Minibinder edits against the Abrin-c lectin domain

The site on the ricin B-type lectin domain of Abrin-c, from Abrus precatorius, mixes strands with loops and greasy side chains with polar ones. A 63-residue helical binder has to displace water from this surface without leaving buried polar groups unpaired. All structures and binding outcomes here are computed, and none is measured.

Target: TSPFVTSISGYSDLCMQAQGSNVWLADCDNNKKEQQWALYTDGSIRSVQNTNNCLTSKDHKQGSPIVLMACSNGWASQRWLFKNDGSIYNLHDDMVMDVKRSDPSLKEIILHPYHGKPNQIWLTL

Starting binder: MEEILEKMTAEELRELHRALVEEYKYERRQSKHGYDGKRVAKLLQEVFRAQMKLHDKAFRENQ

Predicted structure:
């Protein structure tokens, strides 16, 4: 199945960027492969640089970081839904991707209950 | 808008999305002049939802 490839823009118009196993926001740059994400129909969001690297809710708890880990079939912490409210939602944890304290300089995207403020709103570009 | 999007092909939706992305970037560059891109961002979300609906349908039909 061919994935949908996109950049993901969030808080302060910054783009989601892979950096090793870390994920944070950085200035958007169409030439950076680190900012290209493949959205698979199984709900996984994978790095285009390595399609065996999946965005993962590491600890399934509020405040836990979203990281890149090896993709595993059926692993609920790697399943995400882009919802109409602009959030990227994990069904298993009933929580969303959130820029910690609305401060991208902390270099943390975390799992947090939905509240709808700008640090939980994402756009595919 | 939803009715129009539901009738579009994957290629048409991809082209529309690309065009809206460029419009969004332009409006964000003009933000100091009162443009904030909210309308275009909303359209981008609607197009993305249509793309995902079509992509998900293709997966189920090809399993």
């Amino acid at each position: 199945t061919s994935p949908f490839v996109t950049s993901i823009s969030g808080y302060s118009d910054l783009c989601m960027q892979a950096q090793g196993s870390n994920v944070w926001l950085a200035d958007c740059d169409n030439n950076k492969k680190e900012q290209q994400w493949a959205l698979y129909t199984d709900g996984s969001i994978r790095s285009v640089q390595n399609t065996n690297n999946c965005l993962t809710s590491k600890d399934h708890k509020q405040g836990s970081p979203i990281v890149l880990m090896a993709c595993s079939n059926g692993w609920a912490s790697q399943r995400w839904l882009f919802k109409n409210d602009g959030s990227i939602y994990n069904l298993h944890d009933d929580m969303v991707m959130d820029v910690k304290r609305s401060d991208p300089s902390l270099k943390e995207i975390i799992l947090h209950p939905y509240h709808g403020k700008p640090n939980q709103i994402w756009l595919t570009l | 808008m939803e009715e129009i999007l539901e009738k579009m092909t994957a290629e048409e939706l991809r082209e529309l999305h690309r065009a809206l992305v460029e419009e969004y970037k332009y409006e964000r560059r003009q933000s100091k002049h009162g443009y904030d891109g909210k309308r275009v961002a909303k359209l981008l979300q609607e197009v993305f939802r249509a793309q995902m609906k079509l992509h998900d349908k293709a997966f189920r039909e090809n399993q």

Edits are always in the binder, and each candidate is compared with its parent, the best design so far.

Candidate 1. Relative to the parent, R28A is predicted to bind worse. It cuts a long, positive side chain on helix 2 down to a methyl group. Neither design docks reliably, so no particular contact can be blamed.

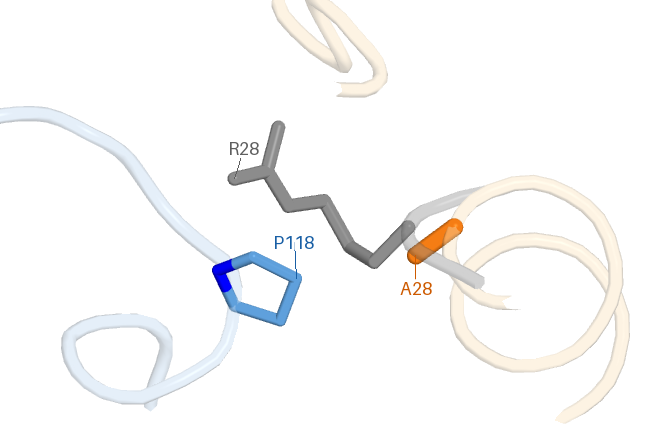
R28A near target P118, with the old binder laid onto the new pose, the old side chain gray, the new one orange and target residues blue. Here and below, any dashes link polar atoms that lie close in one sampled model; some don't hold up in repeat predictions, and the text doesn't count them.

Candidate 2. Together, K25F, R28H and D56N leave predicted affinity about unchanged. Rings replace positive side chains on helix 2, and helix 3 loses a negative charge. Placement on the target stays uncertain.

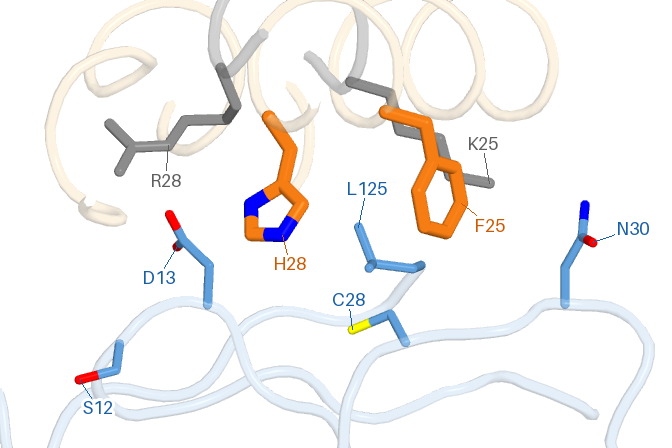
R28H and K25F with target S12, D13, C28, N30 and L125.

Candidate 3. A41V with F48Y looks binding-neutral in the model. Both add bulk to helix 3, and the tyrosine brings a hydroxyl, but no dependable binding arrangement emerges.

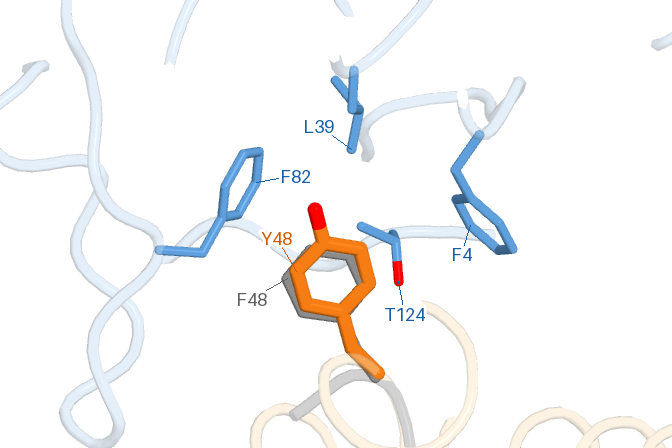
F48Y with target F4, L39, F82 and T124.

Candidate 4. Y24M with H55S is expected to bind worse than the parent. Helices 2 and 3 each give up an aromatic ring. With both complexes unresolved, the cause is unclear.

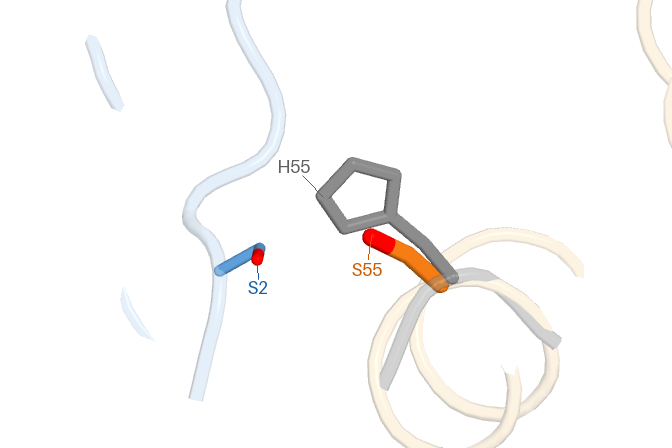
H55S near target S2, with the old binder laid onto the new pose.

Candidate 5. The R28G edit decreases predicted affinity. Glycine can loosen a helix, but alanine also loses here, so the missing arginine side chain is the simpler inference. There is still no trustworthy pose to check this against.

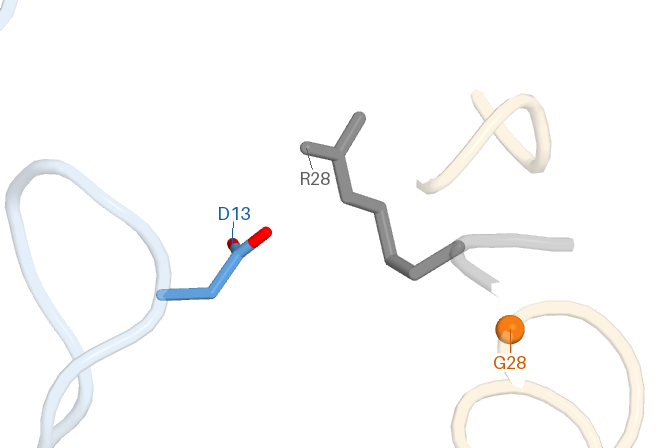
R28G with target D13.

Candidate 6. Combining Y24K, R49M and F59Y seems to hurt modelled binding. Helix 2 gains a positive charge, while helix 3 loses one and gains a hydroxyl. Docking remains too uncertain to explain the loss.

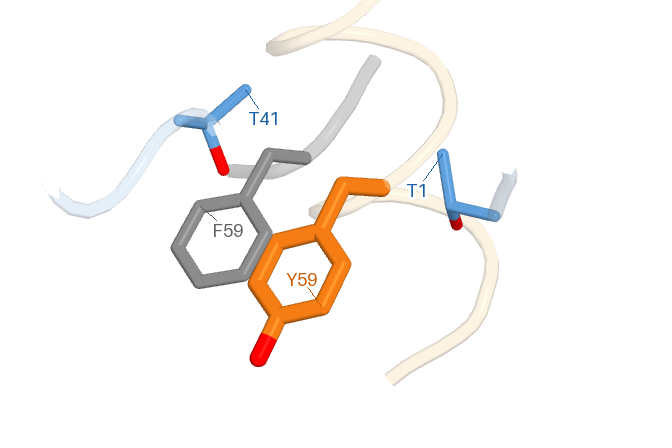
F59Y with target T1 and T41.

Candidate 7. D56E is predicted to bind better, and becomes the parent. The binder now settles into a credible pose, with E56 on helix 3 only grazing target T41. So light a contact explains little, although glutamate's longer reach and greater preference for helices may contribute.

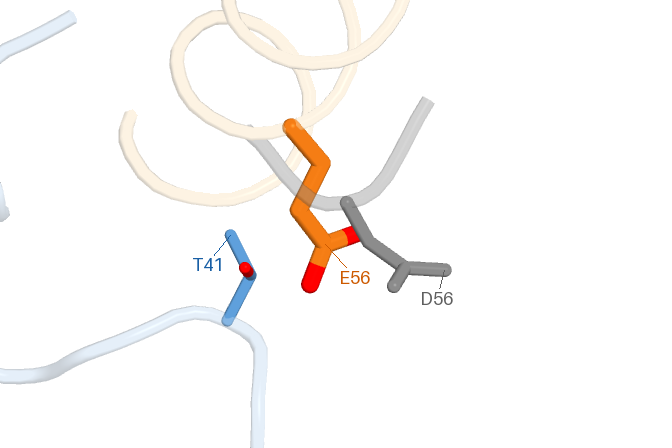
D56E with target T41.

Candidate 8. V21Q, E56R and F59A together lower computed affinity, and the pose becomes unreliable again. In the parent, binder V21 rests on target L125, while binder F59 lies against target T41 and E56 brushes it. Weaker nonpolar packing or the charge reversal could be responsible.

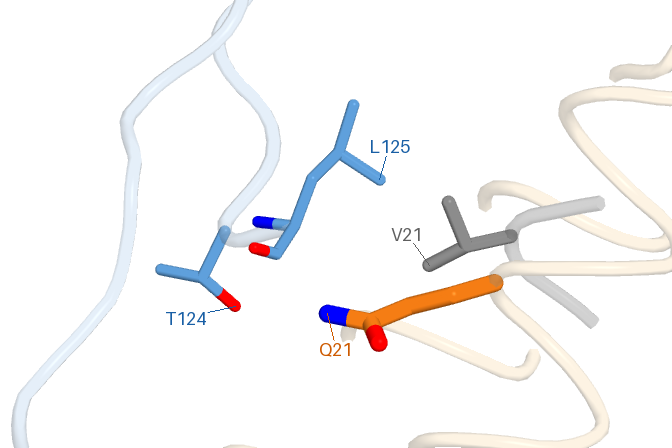
V21Q with target T124 and L125.

Candidate 9. H17N, E46M and F48L greatly help predicted binding, and all are carried forward. On helix 2, N17 keeps the histidine's hydrogen bond to the target T124 backbone but not its packing on target L125. On helix 3, position 46 has no steady contact before or after, and L48 meets the same target residues as the phenylalanine: F4, L39, F82 and T124.

The pose shifts. Binder Y24 gains packing on target I121, and binder K38 bonds to the target G116 backbone. Binder R28 trades a salt bridge with target D13 for packing on target P118, while binder A41 and Q45 leave target L123. The smaller leucine may seat better on the hydrophobic patch, but no edit is tested alone.

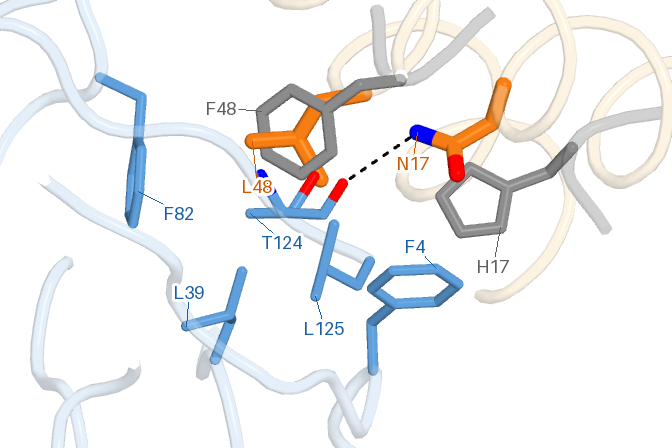
F48L and H17N with target F4, L39, F82, T124 and L125.

Candidate 10. Relative to the parent, K38N is predicted to bind far worse. The lysine on helix 3 reaches the target G116 backbone, whereas the shorter asparagine only skims target N84, D85 and Y114. Binder L44, Q45 and H55 lose contacts with target L123, W122 and P3, respectively. Binder R28 gains a salt bridge to target D13 and binder K42 a backbone bond to target N84, but these apparently cannot offset the wider disturbance.

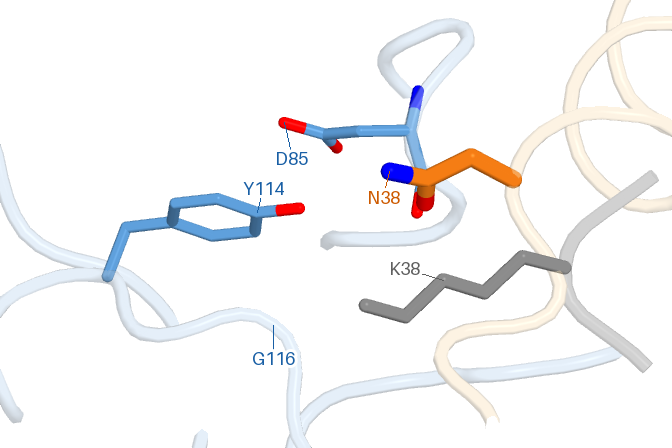
K38N with target D85, Y114 and G116.

Candidate 11. The R28K edit decreases predicted affinity. The arginine packs on target P118, while the lysine forms a salt bridge with target D13. Since alanine and glycine also lose here, arginine's broad, flat tip may offer something that charge alone does not.

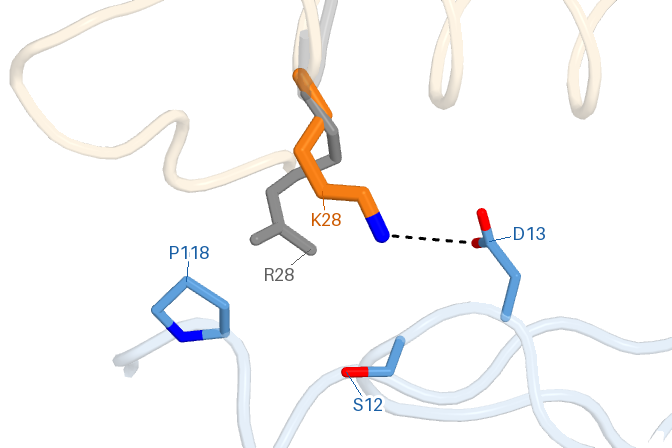
R28K with target S12, D13 and P118.

Candidate 12. V21L, R28W and Q51Y sharply hurt modelled binding, leaving no reliable pose. The parent's residues pack on target L125, P118 and F4, respectively. Every replacement is bulkier, so crowding is plausible, though it cannot be assigned to one position.

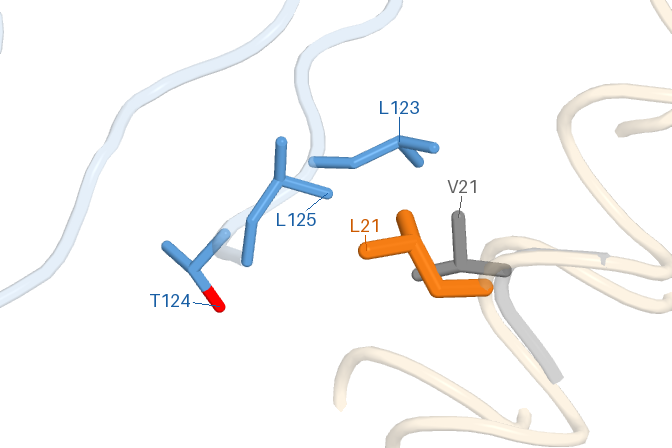
V21L with target L123, T124 and L125, the variant laid onto the parent's pose.

Candidate 13. Y24T, K42H and R49E are expected to bind far worse than the parent. Binder T24 keeps the tyrosine's contact with target L123 but loses target I121. Binder H42 still packs on target N84 and adds a backbone bond, whereas E49 loses the arginine's hydrogen bond to that residue. Binder K38 and Q45 also lose their bonds to the target backbone, although binder R28 gains target D13 and binder A41 gains target D85. Lost packing and hydrogen bonds plausibly outweigh the additions.

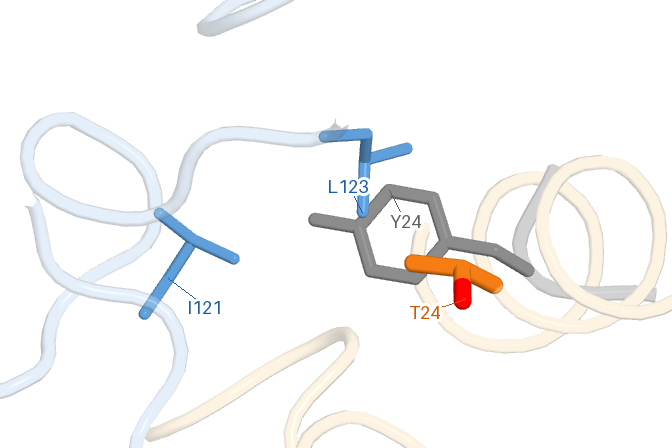
Y24T with target I121 and L123.

Candidate 14. K42H, R49N and M52W greatly decrease computed affinity, and the binder no longer docks convincingly. In the parent, K42 and R49 engage target N84, and flexible M52 fits against target F4 and L39. A rigid tryptophan may not fit there. However, K42H and the loss of R49 are shared with candidate 13 and are equally suspect.

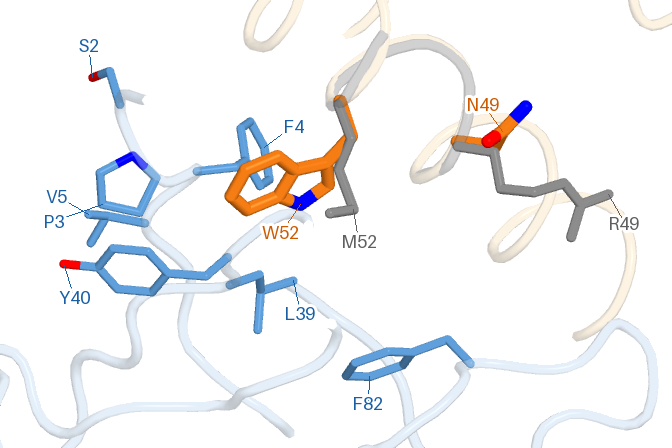
M52W and R49N with target S2, P3, F4, V5, L39, Y40 and F82, the variant laid onto the parent's pose.

Candidate 15. K25R with F59W seems to help modelled binding, and both are kept. Binder K25 merely packs on target D13, whereas R25 adds a salt bridge to it and a hydrogen bond to target S9. Arginine's forked tip suits such paired polar partners. Binder W59 lies on target T1 and S2, as the phenylalanine does. The gain comes despite binder K38 losing its bond to target G116.

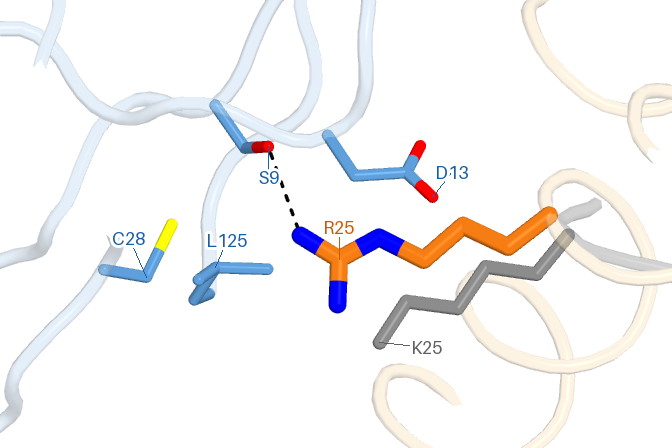
K25R with target S9, D13, C28 and L125.

Candidate 16. A41V, K42A and W59F are predicted to bind better, giving a new parent. Binder A41 only brushes target N84, D85, G86 and I121, while branched V41 packs against I121, plausibly a snugger fit. Binder A42 retains packing on target N84 without the backbone bond, and F59 stays on target T1 and S2. Binder R28 moves from target P118 to D13, binder V21 leaves target L123, and binder Y24 leaves target I121.

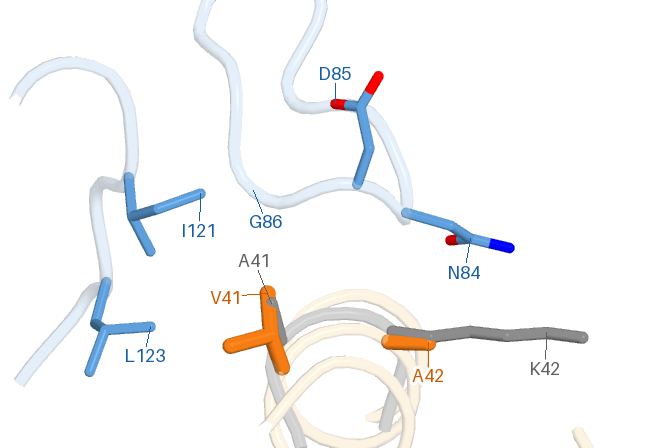
A41V and K42A with target N84, D85, G86, I121 and L123.

Candidate 17. F59W alone leaves predicted affinity about the same, so the parent stays. Either ring covers target T1 and S2. This suggests that the gain in candidate 16 comes from A41V, K42A or both, and less directly that K25R drives candidate 15.

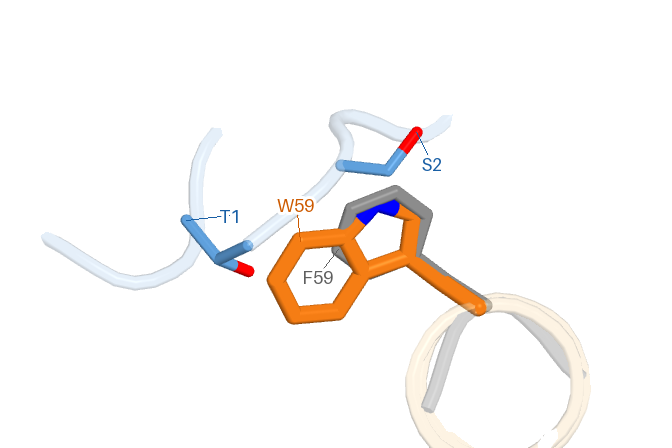
F59W with target T1 and S2.

The best design is candidate 16, which carries H17N, K25R, A41V, K42A, E46M, F48L and D56E. It has a confidently modelled interface and is predicted to bind far better than the start.

Final binder: MEEILEKMTAEELRELNRALVEEYRYERRQSKHGYDGKRVVALLQMVLRAQMKLHEKAFRENQ

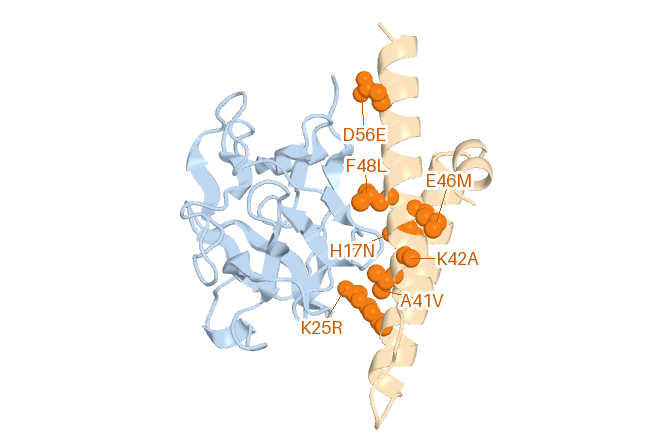
The final complex, with the target pale blue, the binder pale orange and side chains that differ from the start as orange spheres.

The predictions favor moderately sized nonpolar side chains on this target's hydrophobic strands and C-terminal loop. Binder L48 and M52 cover the patch around target F4 and L39, with Q51 alongside. Binder V21 meets target L125, Y24 and L44 meet target L123, and V41 meets target I121.

Around that core, the favored design supplies polar partners. Binder R25, R28 and R29 form salt bridges with target D13. Binder N17 and Q45 bond to the backbone of target T124 and W122, and binder R49 bonds to target N84. Binder H55, E56 and a phenylalanine or tryptophan at 59 hold the target's N-terminus.

The predictions argue against asparagine at binder position 38 and against alanine, glycine or lysine at 28. On weaker evidence from combined edits, they also disfavor replacing binder Y24 or R49 and adding bulk at binder positions 21, 51 or 52.